Reading the interface of a minibinder and an SDR oxidoreductase

A tyrosine juts from one helix of the target, offering a ring to pack against and a hydroxyl for hydrogen bonding. The target is an NAD(P)-dependent oxidoreductase of the SDR family, from Actinomycetes, and the binder is a 63-residue miniprotein.

Target sequence: MFGAVWVVQAALPYLREQRSGHIIQLSSAAGVIAMPLGGAYHASKWALEGLNEALAGEVAEFGVKVTIIEPGGFATRNGDNPDPLANGYMAKPDPAYDGLRQHLGAMAGRMPAGDPAAAAQALLKLVDSANPPVRVLFGKGFHPLIERAYADRLKTWADWQDLSIEAHGNLEAR

Starting binder: MKGIVPIIPINSIDDKNPNKLDFKFHIKIFNEKPTVKQLDDFLIEFIKKDKKFKKKSIELDQQ

The two are predicted to dock like this:
């Protein structure tokens, strides 16, 4: 129960007492997959995903819901794409990564930016849901990428399962 | 049912050190179910702050 309670410390005691509520945490698609050259951003979003998933399990007995929103790239109100990678931003480019940086910048530039007004409508629908998910993607560009990433992770775990079992060993045989 | 929608970026810790990631807590509490305009305004604020955070994270990775 300890784990994620401190993260919502202003509201959580009230939500527990009233035995209702919906904690909506904004994360990112970058919290479920990682791309090169953005490690600190990904690490922070991955931590948010883990902490809020644990919180969901901790507060479920009180009737409190937790949903992690995972947006892709979204435009501002004037339609501009504020994503620094889509705009070619690099603070201190290391020449060893020039090819990779150029490739990732081009990929980011091709991703369609979402409309925040549409996201607000989707968020309202989520708030109205009787059985909301623990996590949900907002946007359309990342679903196939995430689907592939999870398939690759599952395949790797399956392919290397014999090694995983071997690594457990047998303490009774020692 | 009261519409409480606390949206908290749990990684906000310290905004006074220029060499550390600048995380902030964002809580919005509604006494009633939020309107779509309230949600739109909140999402725009998040988009802007998240992209600033992403930029700072890239800067940290390059140090």

Every structure and every effect on binding described here is computed from a model of the interface, and none is measured. The binder starts with a strand beside target residues 23 to 26 and a long helix running from target Leu124 past that tyrosine, Tyr41. Mutations always refer to the binder, and each variant is compared with the parent, the best design so far.

1. Binder Ile7 packs on target Leu26, binder Asp50 bonds to target Tyr41 and Lys45, and binder Asp61 hydrogen-bonds to the target backbone at Gly39 and Ala40. Do I7M, D50F and D61E compromise predicted binding? Yes, and the model cannot place this variant reliably. Phenylalanine cannot replace Asp50's hydrogen bond or salt bridge, a plausible cause, though the mutations are not tested separately.

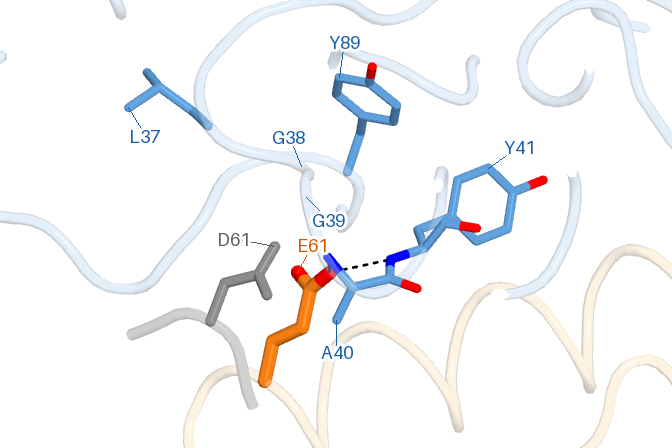
D61E near target Gly39, Ala40 and Tyr41, with the old side chain gray, the new one orange and target residues blue. These views use one predicted model apiece and draw its polar contacts as dashes; only those that persist from model to model count as bonds in the text.

2. Binder Val36 touches target Ala120 and Gln121, binder Ile47 touches target Phe74, and binder Lys54 meets target Tyr41, Asp83 and Pro84. How do V36H, I47V and K54V change predicted affinity? They probably leave it unchanged, so the parent stays. His36 hydrogen-bonds to the target's Ala117 backbone and Val47 adds target Thr76, while Val54 keeps only Tyr41. Gains and losses may cancel.

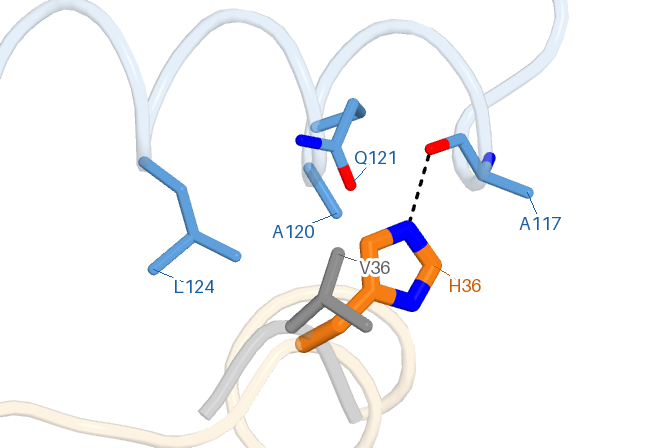
V36H with target Ala117, Ala120, Gln121 and Leu124.

3. Binder Pro9 and Asn11 graze target Gln25 and Ser44 respectively, while binder Lys54 forms a salt bridge with target Asp83. Do P9E, N11L and K54L strengthen the modelled hold? Yes, and this variant becomes the parent. Glu9 pairs backbone to backbone with target Ile24, and binder Ile7 with target His22. Proline lacks an amide hydrogen, so removing it may favor strand pairing. Leu54 packs on target Tyr41 and Pro84 without the bridge, and Leu11 has no lasting contact.

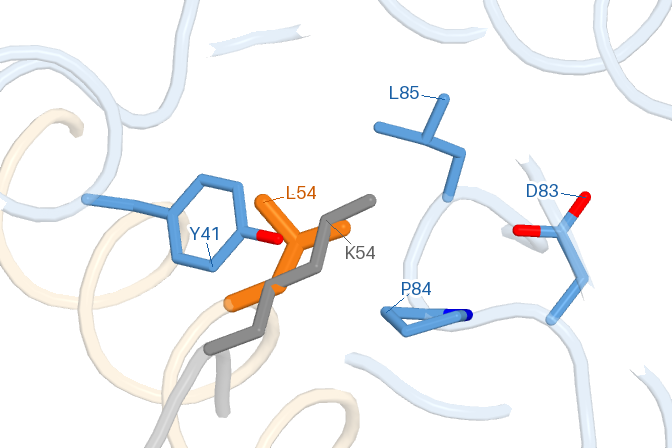
K54L with target Tyr41, Asp83, Pro84 and Leu85.

4. Binder Glu9 pairs with target Ile24, binder Phe25 touches target Ala4, and binder Lys48 rests on target Thr76. Is binding expected to suffer from E9I, F25W and K48W? Yes, severely. No dependable arrangement emerges; two bulky tryptophans might crowd the interface, but the cause is unresolved.

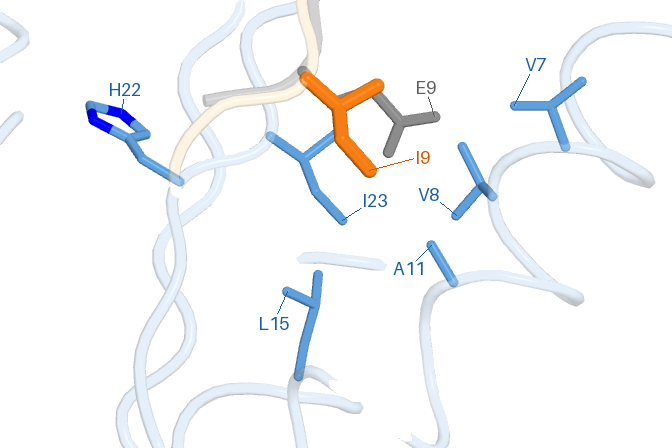
E9I near target Val7, Val8, His22 and Ile23.

5. Binder Ile7 now packs on target Leu15, binder Glu9 pairs with target Ile24, and binder Phe46 packs on target Leu26. What do I7D, E9Q and F46L do to computed affinity? They probably lower it, and the binder's placement becomes uncertain. Aspartate is a poor strand former and would put a charge beside Leu15, though Phe46's missing ring could also matter.

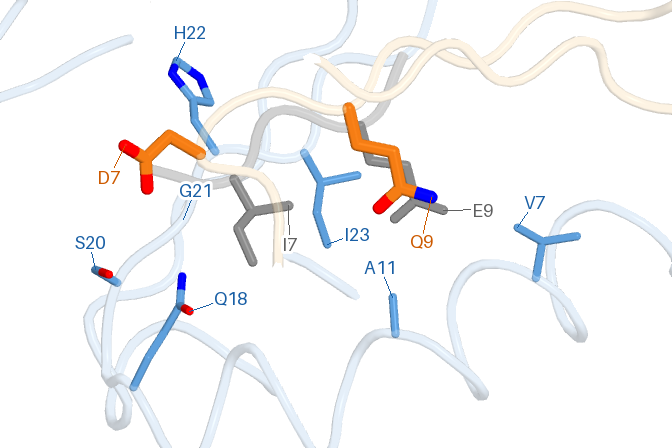
E9Q and I7D near target Val7, Ala11, His22 and Ile23.

6. Binder Asp50 and Phe53 both meet target Tyr41, and binder Ile58 packs on target Leu37, Leu85 and Met90. Do D50S, F53L and I58M tighten predicted binding? No, it weakens, and the model settles on no trustworthy complex. Removing both a charge and an aromatic ring around Tyr41 may be responsible.

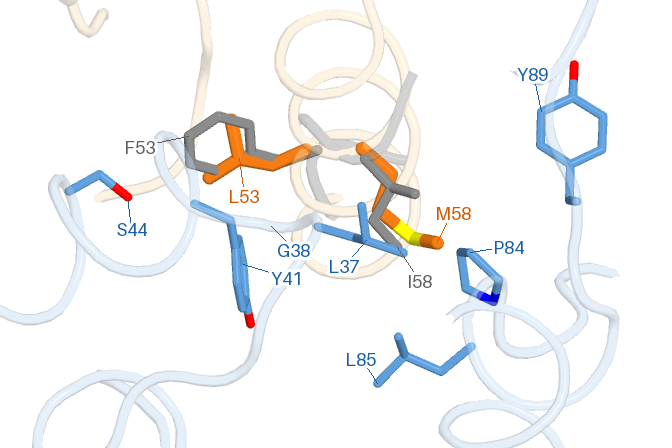
I58M and F53L near target Leu37, Tyr41, Ser44 and Leu85.

7. Binder Phe46 lies against target Leu26. Does F46I alone compromise modelled binding? Yes, it does. Ile46 still touches Leu26, but binder Phe42 loses that contact and binder Val36 loses target Ala120, despite new contacts elsewhere. The broad ring probably supports this hydrophobic cluster better than a smaller aliphatic side chain.

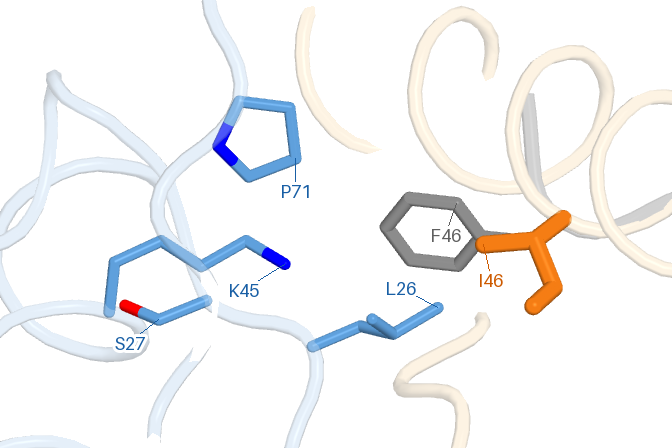
F46I with target Leu26, Ser27, Lys45 and Pro71.

8. Binder Ile8 packs on target Ile24, binder Ser57 hydrogen-bonds to the target backbone at Gly38, Ala40 and Tyr41, and binder Glu59 brushes target Met90 and Ala91. How do I8Y, S57W and E59F shift predicted affinity? Probably downward, with no clear docking position. Tryptophan may be too large for the serine's niche, although any of the new rings could interfere.

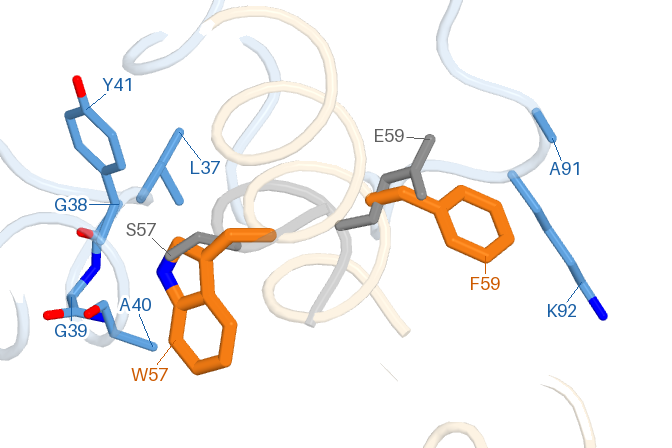
S57W and E59F near target Gly38, Ala40, Tyr41 and Ala91.

9. Binder Ile10 hardly reaches target Leu26. Does I10F strengthen the computed hold? Yes, greatly, and this variant becomes the parent. Phe10 packs on Leu26, while binder Glu9 gains a hydrogen bond with target Gln25 and binder Phe25 reaches target Val5. The larger ring likely fills space beside Leu26 and steadies the strand.

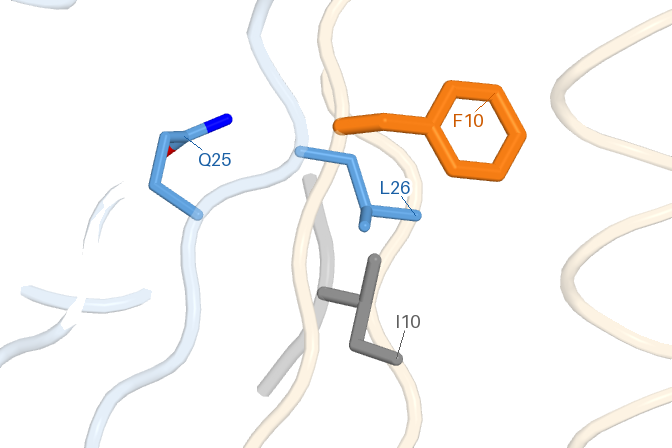
I10F with target Gln25 and Leu26, the old binder laid onto the new pose.

10. Binder Glu59 now hydrogen-bonds to the backbone of target Ala91. Does E59K harm predicted binding? No, it matches the parent, which is kept. Lys59 packs on Ala91, and binder Lys51 trades its bond to target Phe74 for a salt bridge with target Asp83. Position 59 appears to accept either charge.

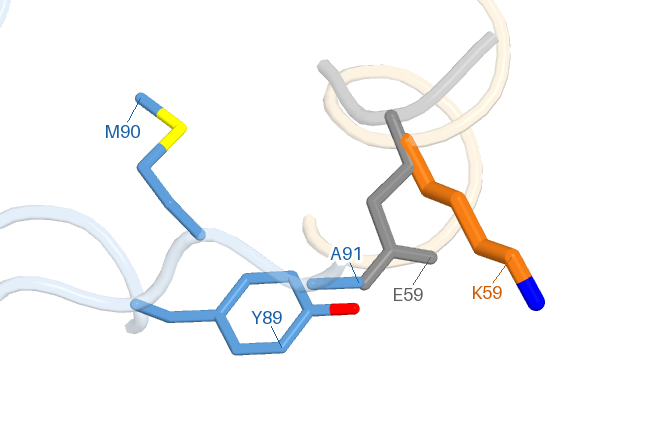
E59K with target Tyr89, Met90 and Ala91.

11. Binder Phe23 packs on target Phe2, binder Ile58 on target Leu37, Leu85 and Met90, and binder Gln62 hydrogen-bonds to target Asp94 and Arg101. How do F23Y, I58L and Q62R change expected affinity? Probably very little, and the parent stays. Tyr23 adds a hydrogen bond to target Ser44, but Leu58 keeps only Leu85 and Arg62 brings positive charge near Arg101. These effects may offset one another.

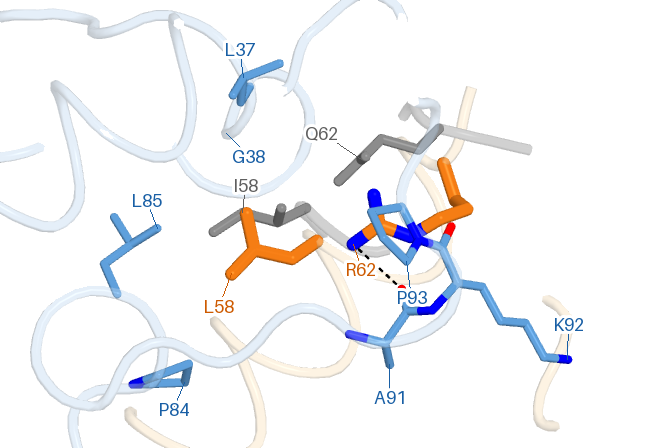
Q62R and I58L near target Leu37, Leu85, Ala91 and Pro93.

12. Binder Phe23 touches target Phe2, binder Lys48 meets target Thr76 and Asn81, and binder Lys55 packs on target Pro84 and Tyr89. Do F23L, K48A and K55I improve the modelled grip? No, it gets much weaker. Leu23 loses Phe2, Ala48 has no stable partner, and Ile55 keeps only Pro84. Smaller side chains probably leave gaps at several sites.

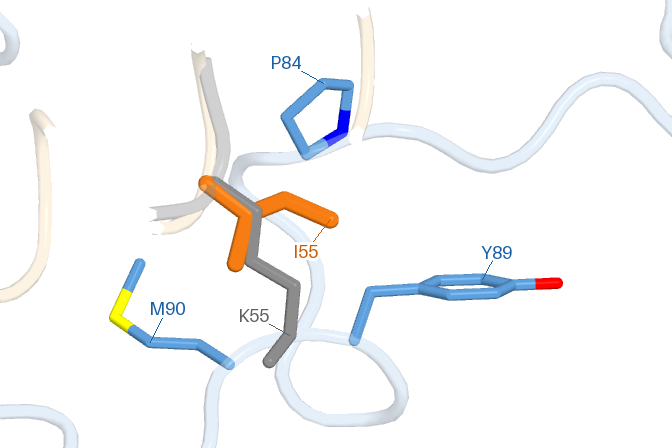
K55I with target Pro84, Tyr89 and Met90.

13. Binder Ile8 packs on target Ile24 and Leu26, binder Leu39 on target Ala120, Leu123 and Leu124, and binder Asp40 forms a salt bridge with target Arg77. Do I8L, L39H and D40K compromise predicted binding? Yes, heavily, and the model gives no reliable placement. A polar histidine in a hydrophobic patch and a lysine facing arginine are both plausible causes.

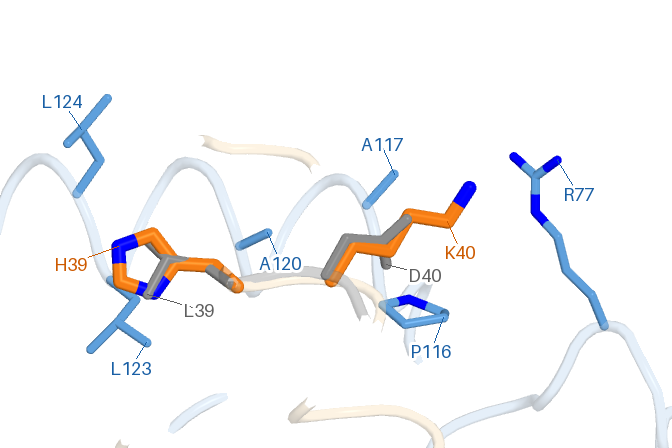
L39H and D40K near target Arg77, Ala120, Leu123 and Leu124.

14. Binder Lys48 rests on target Thr76, binder Leu54 on target Tyr41 and Pro84, and binder Ser57 bonds to the target backbone around Ala40. How do K48L, L54F and S57Y affect computed affinity? They probably lower it sharply. Leu48 only skims Thr76, Phe54 adds target Leu85, and Tyr57 packs without the serine's hydrogen bonds. Extra bulk seemingly cannot replace those bonds, and some distant strand contacts disappear too.

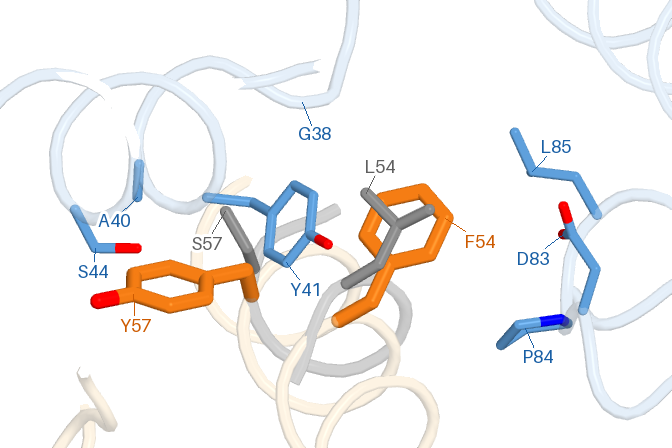
S57Y and L54F with target Gly38, Ala40, Tyr41, Pro84 and Leu85.

15. Binder Phe10 packs on target Leu26, binder Val36 on target Gln121, and binder Leu43 on target Leu26, Ala119, Ala120 and Leu123. Do F10L, V36M and L43F strengthen predicted binding? No, it falls steeply. Met36 broadens its contacts, but Leu10 barely reaches Leu26, and Phe43 leaves it for target Pro71 and Phe74. Binder Glu9 also loses its backbone bond to Leu26, suggesting that the packing and pairing there loosen together.

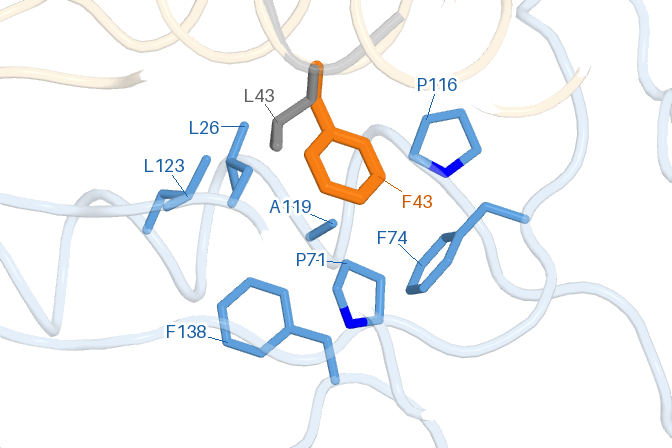
L43F with target Leu26, Pro71, Phe74 and Leu123.

16. Binder Pro6 touches target Val127, binder Phe23 touches target Phe2, and binder Asp40 pairs with target Arg77. Do P6L, F23Y and D40E compromise modelled binding? No, they improve it, and this variant becomes the parent. Leu6 adds target His22 and Ile24, and binder Val5 pairs with the His22 backbone. Tyr23 hydrogen-bonds to target Ser44, while Glu40 exchanges the salt bridge for packing on target Ala117 and Ala120. Removing another proline may extend the paired strand, but no mutation can take sole credit.

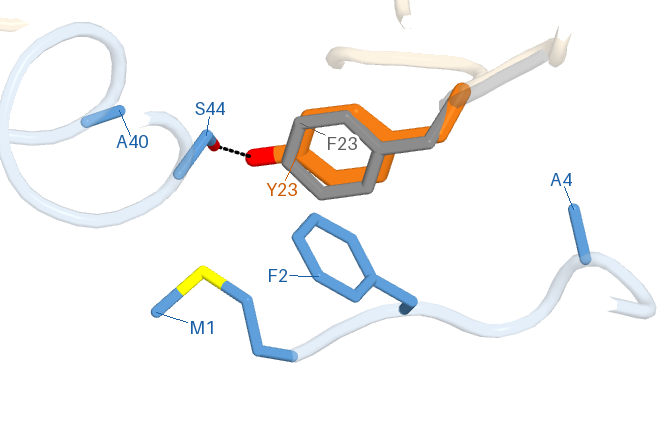
F23Y with target Met1, Phe2, Ala4 and Ser44.

17. Binder Val5 contacts target His22 through its backbone. How does V5K change predicted affinity? It probably leaves it where it was, so the parent stays. Lys5 keeps the same hydrogen bond, which likely explains why the side chain matters little here.

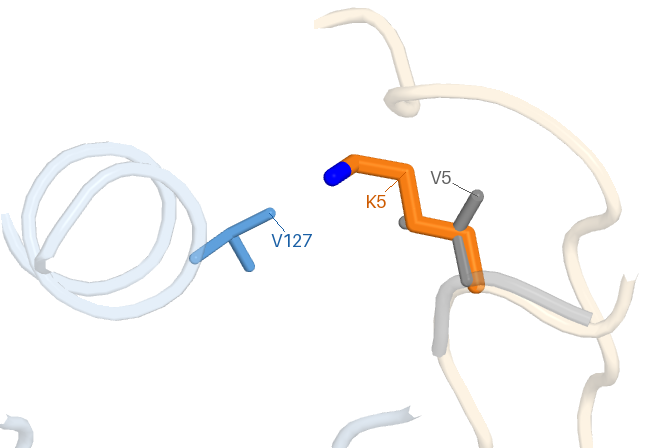
V5K shown with target Val127.

18. Binder Lys2 grazes target Gln18, binder Lys48 rests on target Thr76, and binder Phe53 covers target Tyr41, Ser44 and Lys45. Do K2N, K48N and F53V firm up the computed hold? No, it becomes far weaker. Asn2 remains peripheral, Asn48 scarcely meets Thr76, and Val53 only brushes Tyr41. Losing the ring probably uncovers that helix face, though the shorter residue at 48 may contribute.

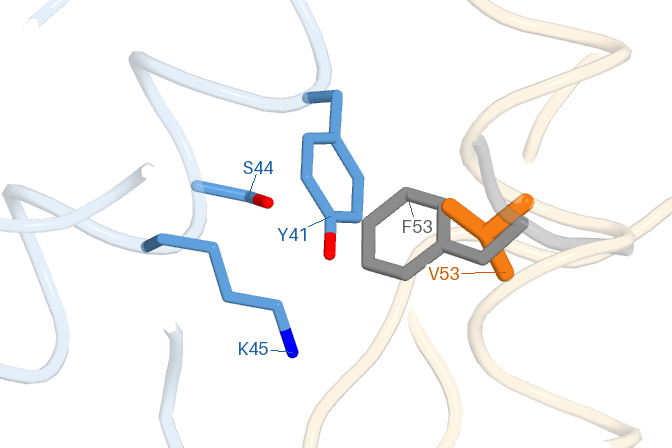
F53V with target Tyr41, Ser44 and Lys45.

19. Binder Leu43 sits among target Leu26, Ala119, Ala120 and Leu123, binder Asp50 bonds to target Tyr41 and Lys45, and binder Glu59 hydrogen-bonds to target Tyr89. Do L43A, D50N and E59Q compromise predicted binding? Yes, badly, leaving the binder without a credible position. Alanine would likely leave a cavity, and asparagine cannot form the salt bridge to Lys45.

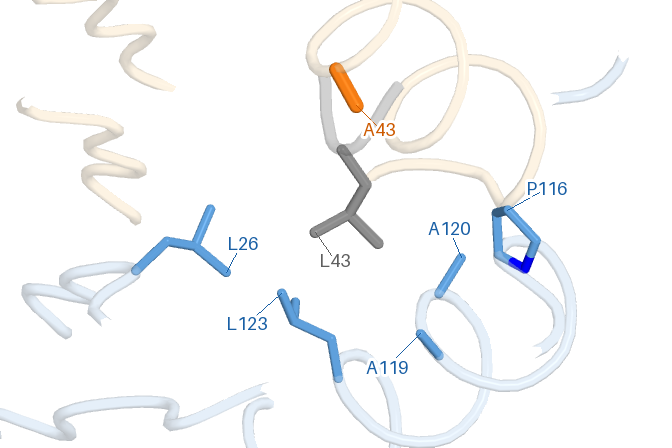
L43A with target Leu26, Ala119, Ala120 and Leu123.

The best design overall is variant 16, which carries P6L, P9E, I10F, N11L, F23Y, D40E and K54L. It is predicted to bind far better than the start, with a confidently modelled interface.

Final binder: MKGIVLIIEFLSIDDKNPNKLDYKFHIKIFNEKPTVKQLEDFLIEFIKKDKKFLKKSIELDQQ

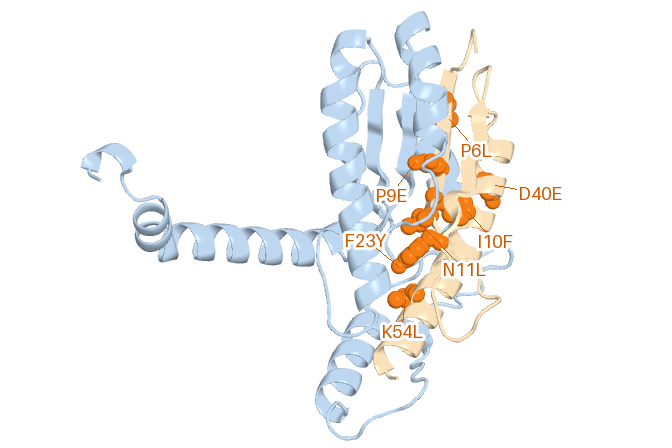
The whole final complex, with the target pale blue, the binder pale orange and side chains that differ from the start as orange spheres.

The predictions favor a binder strand paired with target His22 through Leu26, with no proline at binder positions 6 or 9. Around target Leu26 they favor phenylalanine at binder positions 10 and 46, the preferences best supported by single mutations. Nearby, binder Leu39 and Leu43 supply medium-sized hydrophobic side chains for target Leu123 and its neighbors.

Around target Tyr41, the favored binder residues are an aspartate at 50 that also reaches target Lys45, an aromatic at 53, leucine at 54 and a small serine at 57 for backbone hydrogen bonds. An aromatic at 23 suits target Phe2, and lysine at 48 suits target Thr76. These preferences come from combined mutations and are less certain.

Binder positions 5 and 59 tolerate lysine, and the salt bridge to target Arg77 appears dispensable. The predictions argue against shrinking the aromatic anchors, placing polar groups at binder 7 or 39, removing the charge at 50, and adding bulk at 57.